# Shaping a nanobody against the methyltransferase RsmD

The target is RsmD from Actinomycetota, an enzyme that methylates guanine 966 of 16S ribosomal RNA. The sequence used here may be a single domain of it.

Target sequence: MRIVAGRFGGRRLVAPPGRATRPTSDRVREALFSILGPLDGERVLDLFAGSGALGLEALSRGAASATLVERAPGALRALRANVEALGAPAEVVAADARSFLRSAREQGAEYDLVFLDPPYRAASGLGRDLELEPVLAAGARVVAESDRRSPLDLSLPVTDERRYGDTLIRIHTLP

The site lies where several strands and their connecting loops meet neighboring helices. It takes in the target's Arg7, the region around Arg43, and the stretches from Leu59 to Thr67, Val83 to Glu91 and Gln107 to Tyr111, along with Pro134 and Leu136. The binder is a 113-residue nanobody, whose three variable loops are called CDR1, CDR2 and CDR3.

Starting nanobody: QVQLQESGGGLVQPGGSLRLSCAASGTISKIKIMGWYRQAPGKERELVASITSKGYTNYAESVEGRFTISRDNVKNTLYLQMNSLKPEDTAMYYCRDILFRSWGQGTQVTVSS

The predicted pose of the binder on its target:
């Protein structure tokens, strides 16, 4: 997989080892970031970062920062290797998403763009359990990737929805 | 909460240099990403440069090659070295923990020809 556009455009990313999960294709990422538009100044949170493809693409396209949360050791190794190879201004956090969000809320952190691409087994009920709203800036967007047959259920308004095969992408906006 | 205070602004001629400082009231080693923003008259605030706790940097295209961000964890200070200054660099400059919700008063940089 590759960064599609921006500062790091064309750079290859190392994938996590032995995963059954398929990363979002380069074409789907290109389409998603076209919908998202300009990202200059955006503070990005990727709660299930994997290789970091989404958060690193956002940085490549002008985001101010990216916080890349991942708990799996193999995924963390790939994620850290990708950040180091790019020299990207990203922070890697080894934590589960719930623990990270609790800490971020307590510290008063605020994000403009949040990616949710959880592993298949964790999707049910995840949106309510994560308690995203306390860390969202006004007008923040949450990009939820799920299987179209088992959508992530977030309480935020859906402002855009796209399908790519079995993958459902919803963009939610905090008013 | 770490409080940050900007200083080092002033009036300078085109082509000149300034070094901005951002003093912290506490330990900056725990701040994951710090940055400098600027706001020119009639424009919105924009990110100028950022630096992570591990030293990775990012620069706005308009300042790349001329400005250098750095941090000194011993002195708890964030710096912005600004070289080859141009009139379009005139702005109020702010340092911050990028994830923090509030802004300080900033320090004025004026590049007058």
């Amino acid at each position: 997989m590759r960064i599609v556009a921006g500062r790091f455009g064309g750079r290859r990313l190392v994938a996590p080892p032995g995963r059954a999960t398929r990363p979002t294709s380069d074409r789907v990422r290109e389409a998603l970031f076209s919908i998202l538009g300009p990202l200059d100044g955006e503070r990005v949170l990727d709660l299930f970062a994997g290789s970091g493809a989404l958060g690193l693409e956002a940085l490549s396209r002008g985001a101010a920062s990216a916080t890349l949360v991942e708990r799996a050791p193999g995924a963390l190794r790939a994620l850290r290797a990708n950040v180091e190879a790019l020299g990207a201004p990203a922070e890697v956090v080894a934590a589960d998403a719930r623990s990270f969000l609790r800490s971020a809320r307590e510290q008063g952190a605020e994000y403009d763009l949040v990616f949710l691409d959880p592993p298949y087994r964790a999707a049910s009920g995840l949106g309510r359990d994560l308690e995203l709203e306390p860390v969202l800036a006004a007008g923040a967007r949450v990009v939820a990737e799920s299987d179209r047959r088992s959508p992530l259920d977030l309480s935020l308004p859906v402002t855009d929805e796209r399908r790519y095969g079995d993958t459902l992408i919803r963009i939610h906006t905090l008013p | 909460q770490v409080q940050l205070q900007e200083s080092g602004g002033g009036l300078v001629q085109p082509g000149g240099s300034l070094r901005l400082s951002c003093a912290a009231s506490g330990t900056i080693s725990k701040i994951k990403i710090m940055g400098w923003y600027r706001q020119a008259p009639g424009k919105e605030r924009e990110l100028v440069a950022s630096i992570t706790s591990k030293g990775y940097t990012n620069y706005a295209e308009s300042v790349e090659g001329r400005f250098t961000i750095s941090r000194d964890n011993v002195k708890n200070t964030l710096y912005l070295q600004m070289n080859s200054l141009k009139p379009e660099d005139t702005a109020m400059y702010y340092c911050r923990d990028i994830l923090f919700r509030s802004w300080g008063q900033g320090t004025q940089v004026t590049v007058s020809s």

Residues are numbered sequentially along each chain, not by an antibody scheme. Nothing here is measured in the laboratory: all structures and binding effects are computational predictions.

Each trial makes one substitution in the working design, meaning the best design so far, and is judged against it. We begin with the starting nanobody, which cannot be placed on the target with any confidence.

## 1. I98L in CDR3

Binding with I98L is predicted to worsen. Leucine has the same size and hydrophobic character as the binder's Ile98, but branches one carbon farther from the backbone. Neither version has a reliable position on the target, so there are no contacts to explain the difference. Ile98 stays.

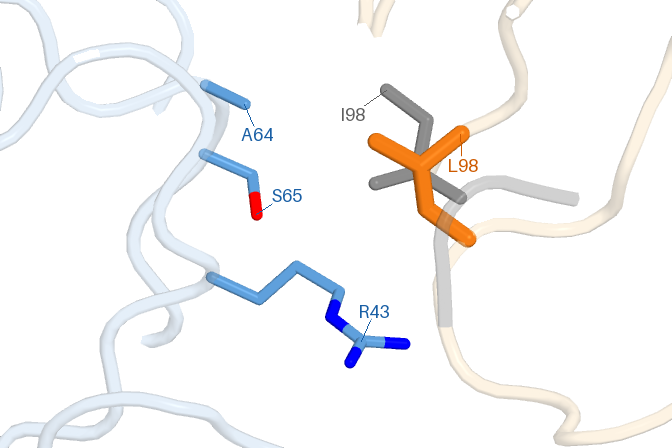
The I98L substitution beside target Arg43, Ala64 and Ser65, with the old side chain gray, the new one orange and target residues blue. Each close-up shows one of several predicted models, with close polar atoms joined by dashes; the discussion ignores those that don't recur across predictions.

## 2. L99W in CDR3

Introduce L99W and what you get is a predicted decline in binding. Tryptophan replaces the binder's Leu99 with a large, rigid double ring that needs much more room. Crowding is conceivable, but with the complex uncertain both before and after, we cannot point to a clash. The working design keeps Leu99.

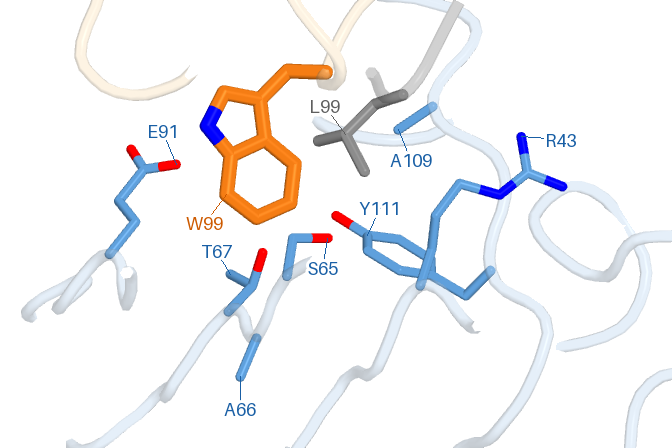
The L99W substitution, with target residues including Arg43, Ser65, Thr67 and Tyr111.

## 3. Y56F in CDR2

Given Y56F, the variant is expected to fall short of the working design in binding the target. The substitution keeps the ring of the binder's Tyr56 and removes only its hydroxyl. It is tempting to blame a lost hydrogen bond, but neither model is dependable enough to show one. Tyr56 is retained.

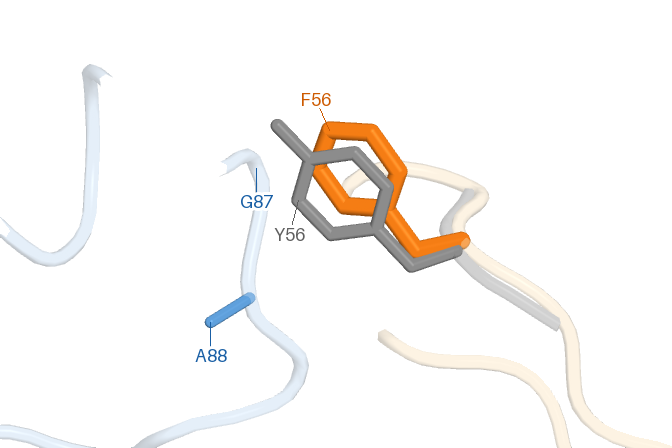
The Y56F substitution near target Gly87 and Ala88, with the old binder laid onto the new pose.

## 4. F100L in CDR3

Once F100L is made, the predicted interaction with the target is strengthened. The nanobody now settles into a credible pose, which it lacks with Phe100. Yet its new Leu100 only grazes the target's Arg43, Gln107, Gly108 and Ala109.

Such light contact is unlikely to supply much binding by itself. A more plausible inference is that the smaller, nonaromatic side chain lets the rest of CDR3 sit against the target. F100L enters the working design.

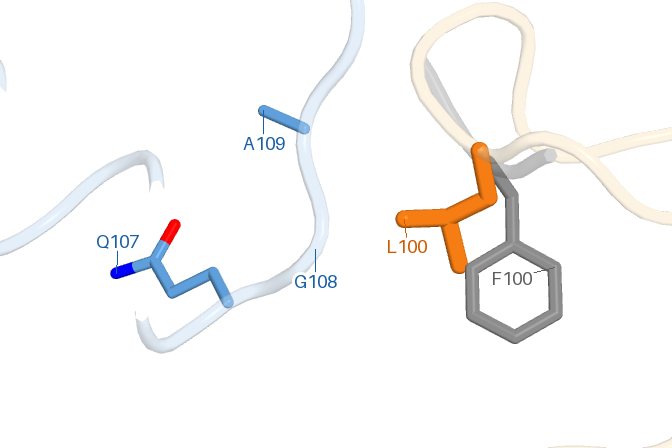
The F100L substitution beside target Gln107, Gly108 and Ala109.

## 5. L100Y in CDR3

Benchmarked against the working design, the L100Y variant ranks lower for predicted binding. Where the binder's Leu100 brushes Arg43 and the Gln107 to Ala109 stretch of the target, tyrosine leaves the whole pose in doubt. Phenylalanine and tyrosine now share that result, which suggests that an aromatic ring is awkward here, with or without a hydroxyl. Leu100 stays.

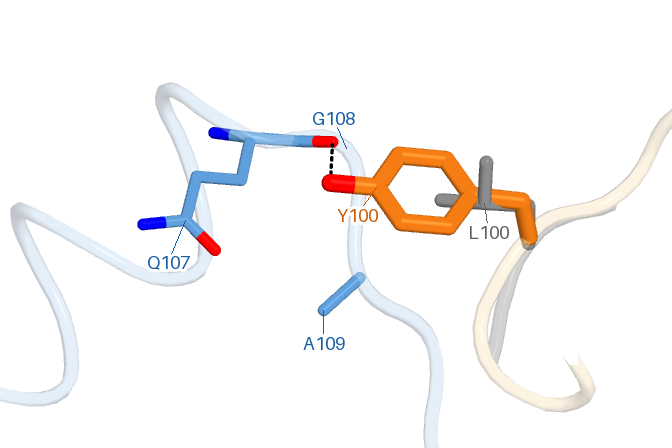
The L100Y substitution beside target Gln107, Gly108 and Ala109.

## 6. Y56L in CDR2

The Y56L variant shows essentially unchanged predicted binding. The binder's Tyr56 lies across the target loop formed by Gly87, Ala88 and Pro89, whereas leucine rests against Pro89 alone. Nearby, the binder's Asn58 loses its hydrogen bond to the backbone of target Ala63.

Notice that contacts can disappear without a clear penalty. Hydrophobic contact with the proline may be enough at this position. With no gain, the working design keeps Tyr56.

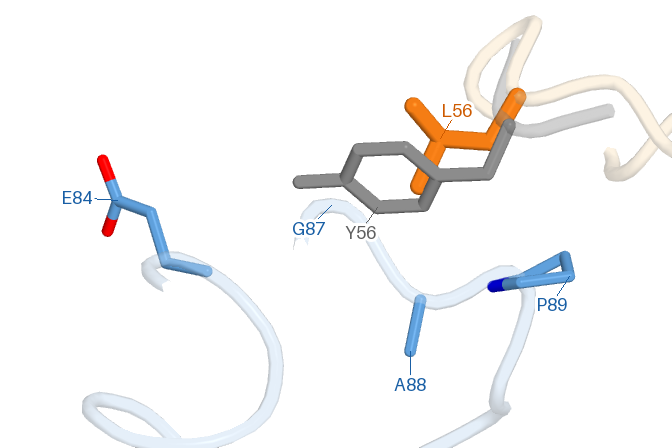
The Y56L substitution with target Glu84, Gly87, Ala88 and Pro89.

## 7. N58L in CDR2

Binding with N58L is predicted to hold roughly steady. The binder's Asn58 hydrogen-bonds to target Arg7 and the backbone of Ala63, and also touches Pro89. Leucine is similar in shape but has no polar group, and it simply leans on Arg7.

An interface hydrogen bond must pay for the bonds to water that it replaces, so its net value can be small. The new packing may make up for what asparagine provides. Asn58 remains.

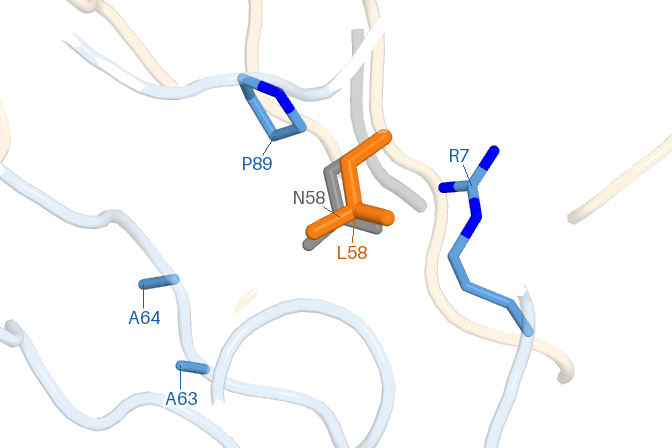
The N58L substitution with target Arg7, Ala63, Ala64 and Pro89.

## 8. R101Y in CDR3

Introduce R101Y and what you get is a steep decline in predicted binding. The binder's Arg101 lies against target Glu110, forms a salt bridge with it, and hydrogen-bonds to the backbone of Pro134. With tyrosine, no trustworthy pose remains.

Arginine carries a positive, hydrogen-donating group at the end of a long chain, well suited to meeting a carboxylate and a backbone carbonyl together. A neutral ring cannot do the same, which probably accounts for the loss. Arg101 is kept.

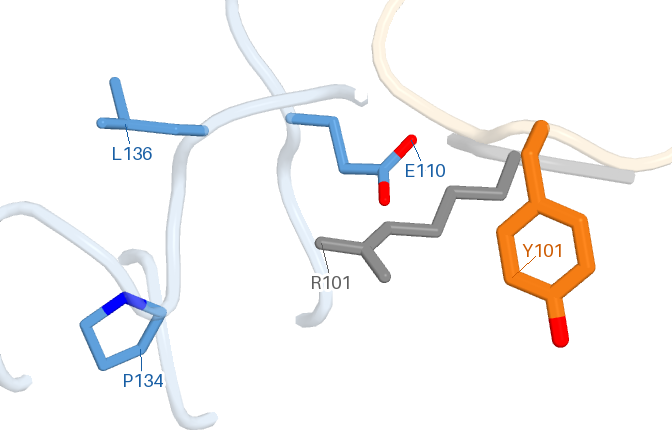
The R101Y substitution with target Glu110, Pro134 and Leu136.

## 9. L99R in CDR3

Given L99R, the variant is expected to bind less well than the working design. The binder's Leu99 nestles against target Arg43 and Tyr111, while its backbone hydrogen-bonds to the backbone of Glu110. The arginine variant cannot be positioned reliably.

Arginine is longer than leucine and would bring a positive charge close to Arg43. Either feature could be unwelcome, and the earlier result with uncharged tryptophan suggests that size matters too. Leu99 stays.

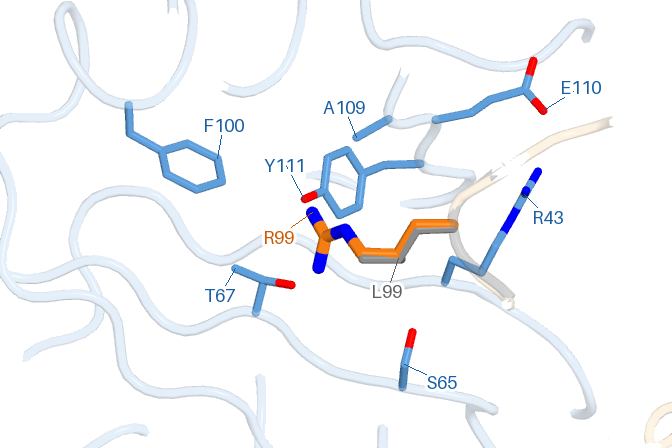
The L99R variant laid onto the earlier design's pose, with target residues including Arg43, Glu110 and Tyr111.

## 10. T52S in CDR2

Once T52S is made, the modelled interaction with the target becomes stronger. The binder's Thr52 packs against target Pro89, and so does the serine that replaces it, so the contacts at this position do not explain the gain. Serine keeps the hydroxyl and drops a methyl group, perhaps easing a tight fit. The working design now carries F100L and T52S.

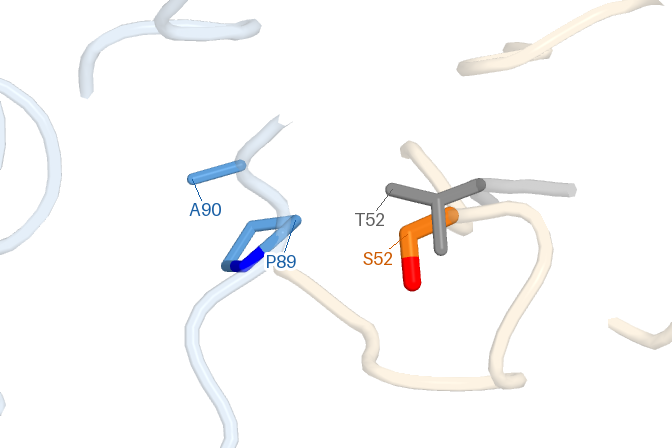
The T52S substitution beside target Pro89 and Ala90.

## 11. L99Y in CDR3

Compared with the working design, the L99Y variant ranks far lower for predicted binding. In the current model, the binder's Leu99 sits against target Tyr111 and keeps its backbone hydrogen bond with Glu110. Tyrosine leaves the complex without a convincing arrangement.

Tryptophan, arginine and tyrosine differ chemically, but all are larger than leucine. The simplest inference is that space is limited, and extra bulk may push the two backbones apart. Leu99 is again retained.

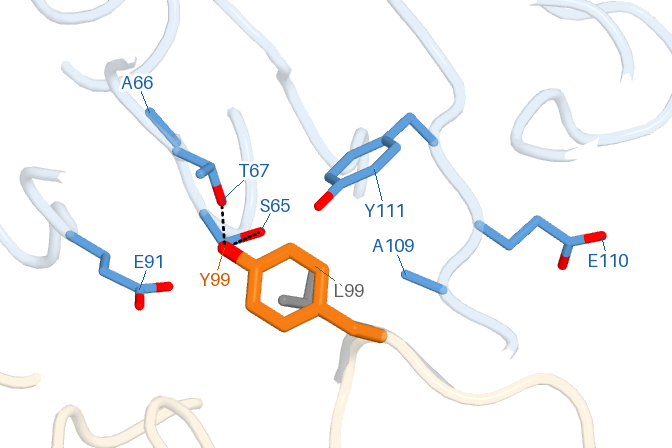
The L99Y substitution, with target residues including Ser65, Thr67, Glu110 and Tyr111.

## 12. S52Y in CDR2

The S52Y variant shows much poorer predicted binding. The binder's Ser52 just rests on target Pro89, whereas tyrosine packs against Ser65 and Pro89 and hydrogen-bonds to the backbones of Ala64 and Pro89. Elsewhere, the binder's Tyr56 gains contact with Pro89, and the backbone of its Thr57 loses a hydrogen bond to target Arg7.

More contacts need not mean a better fit. The large ring may force CDR2 to shift, a reading consistent with serine also outperforming threonine. Ser52 stays.

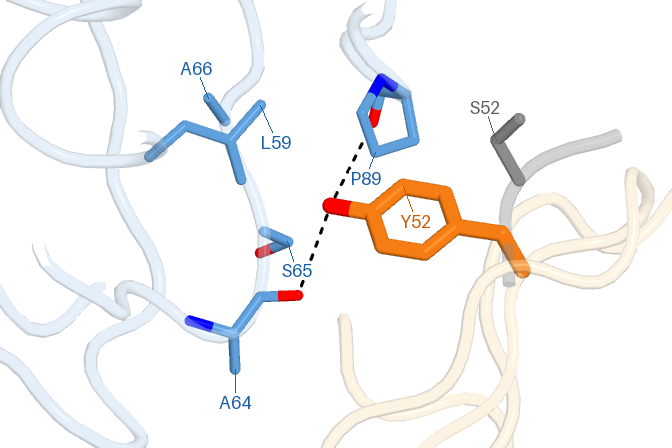
The S52Y substitution, with target residues including Ala64, Ser65 and Pro89.

## 13. T57K in CDR2

Binding with T57K is predicted to worsen sharply. The binder's Thr57 hydrogen-bonds to target Arg7 through its backbone, while Lys57 makes only glancing contact with that residue.

Lysine has the same backbone atoms, so the effect is presumably indirect. Branched threonine may hold the chain in a suitable shape, or lysine's positive charge may be unfavorable near Arg7. This trial cannot separate the two explanations. Thr57 is kept.

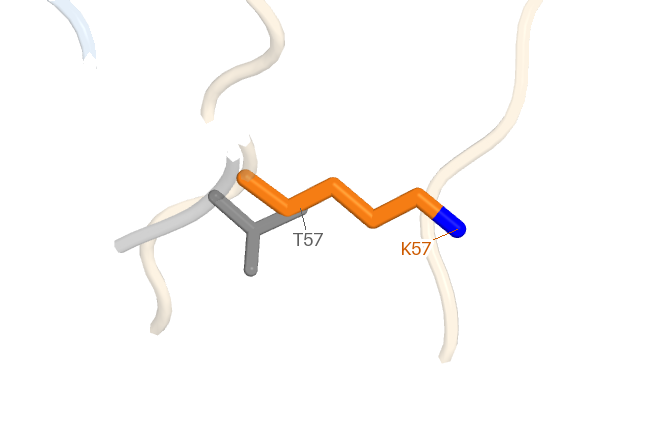
The T57K substitution, with no target residue close enough to be drawn.

## 14. N58Q in CDR2

Introduce N58Q and what you get is a large improvement in predicted binding. In the current working design, the binder's Asn58 hydrogen-bonds only to the backbone of target Ala63. Glutamine keeps that bond and also reaches Arg7 and the backbone of Leu59.

The amide group is the same, but it sits one carbon farther out. Since replacing asparagine with leucine makes little difference, the likely benefit is an amide that can now meet its partners with good geometry. N58Q joins F100L and T52S in the working design.

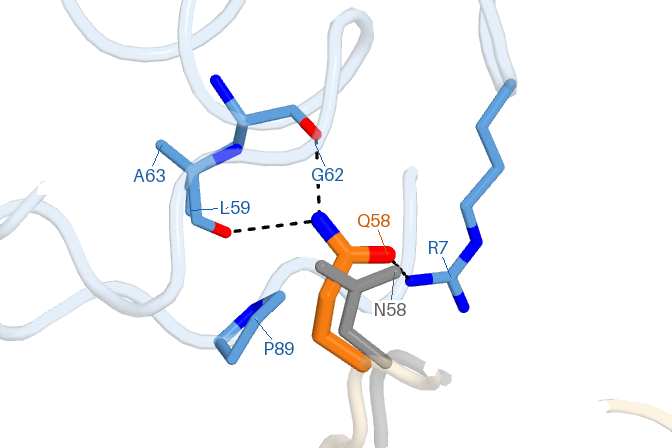
The N58Q substitution, with target residues including Arg7, Leu59 and Ala63.

## 15. Y56R in CDR2

Given Y56R, the variant is expected to fall far short of the working design in binding the target. The binder's Tyr56 covers target Gly87, Ala88 and Pro89, but with arginine the pose becomes uncertain. These small, uncharged residues offer a surface to lie against, and a flexible, charged side chain is probably a poor match for it. Tyr56 stays.

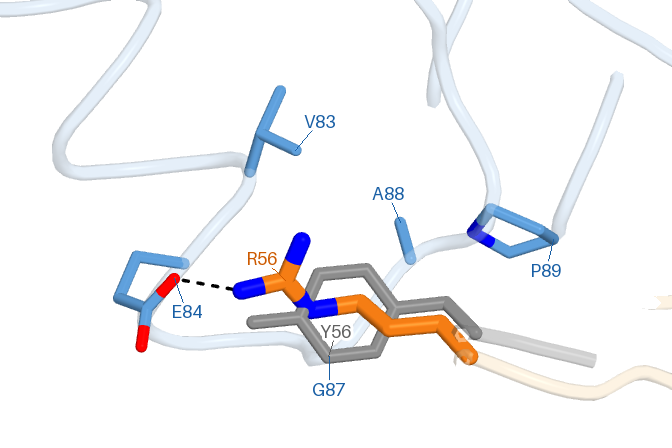
The Y56R substitution with target Val83, Glu84, Gly87, Ala88 and Pro89.

## 16. Y56F in CDR2

Once Y56F is made in this background, the predicted interaction with the target is largely preserved. Like tyrosine, the binder's Phe56 packs against target Gly87, Ala88 and Pro89, and it also touches Glu84. The hydroxyl therefore appears dispensable in this pose.

The same substitution fares worse in trial 3, where neither design has a reliable pose. An outcome belongs to the sequence in which it is tested. Without an advantage for phenylalanine, Tyr56 remains.

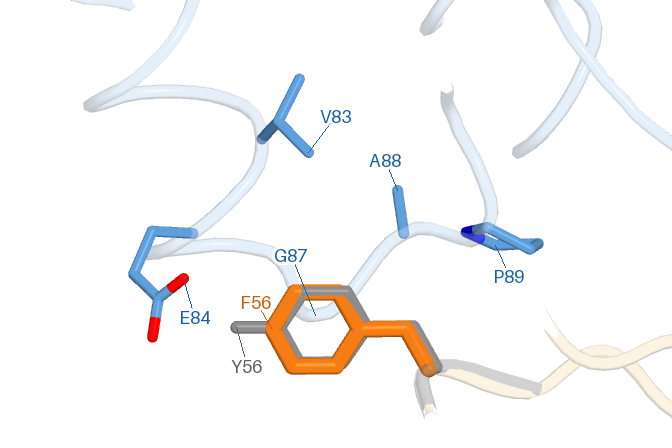
The Y56F substitution with target Val83, Glu84, Gly87, Ala88 and Pro89.

## 17. Y56H in CDR2

Set against the working design, the Y56H variant ranks lower for predicted binding. The binder's His56 still touches target Gly87 and Ala88 and adds a hydrogen bond to the Ala88 backbone, but it loses tyrosine's contact with Pro89.

Leucine and phenylalanine each keep that proline contact and match tyrosine when tested in a well-defined pose. This suggests that hydrophobic packing on Pro89 is worth more than a polar bond from a smaller ring. Tyr56 is retained.

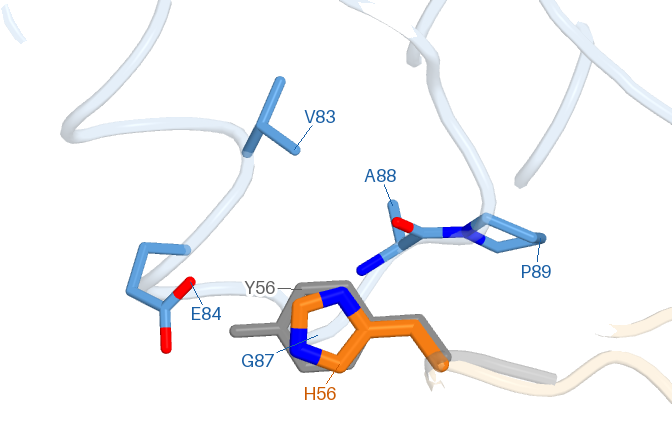
The Y56H substitution with target Val83, Glu84, Gly87, Ala88 and Pro89.

## The resulting design

The best design is the one from trial 14, carrying T52S, N58Q and F100L. It is predicted to bind far better than the starting nanobody, and its interface is modelled with confidence.

Final sequence: QVQLQESGGGLVQPGGSLRLSCAASGTISKIKIMGWYRQAPGKERELVASISSKGYTQYAESVEGRFTISRDNVKNTLYLQMNSLKPEDTAMYYCRDILLRSWGQGTQVTVSS

Several untested positions also touch the target. In CDR1, Lys32 packs against target Glu91 and Ile33 against Ser65. Framework residue Leu47 meets target Gly41 and Ala64, and CDR2's Ser50 hydrogen-bonds to the Ala64 backbone. The binder's Arg96 lies close to target Arg43, a pairing of like charges whose cost is unknown.

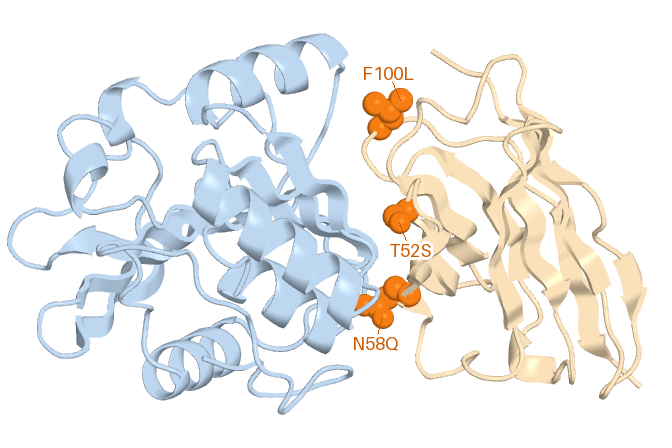
The whole final complex, with the target pale blue, the binder pale orange and side chains that differ from the start as orange spheres.

## What this target wants from a binder

CDR2 and CDR3 carry most of the modelled interface. In CDR2, the predictions favor a small serine at position 52 beside target Pro89, and a side chain at 56 that packs hydrophobically on the same proline, with tyrosine, phenylalanine or leucine all serving. They favor threonine at 57, whose backbone meets target Arg7, and glutamine at 58 to reach Arg7 and the backbones of Leu59 and Ala63.

In CDR3, they favor isoleucine at 98, which packs against target Arg43 and Ala64 and bonds to Arg43 through its backbone. Leucine suits position 99, against Arg43 and Tyr111, and also position 100, probably because it stays out of the way. Arginine at 101 supplies the salt bridge to target Glu110.

The predictions argue against bulk at 52 and 99, aromatic rings at 100, arginine or histidine at 56, lysine at 57, and trading Arg101 for tyrosine. Overall, they favor side chains sized to the available space, with polar groups placed where they can comfortably reach a partner.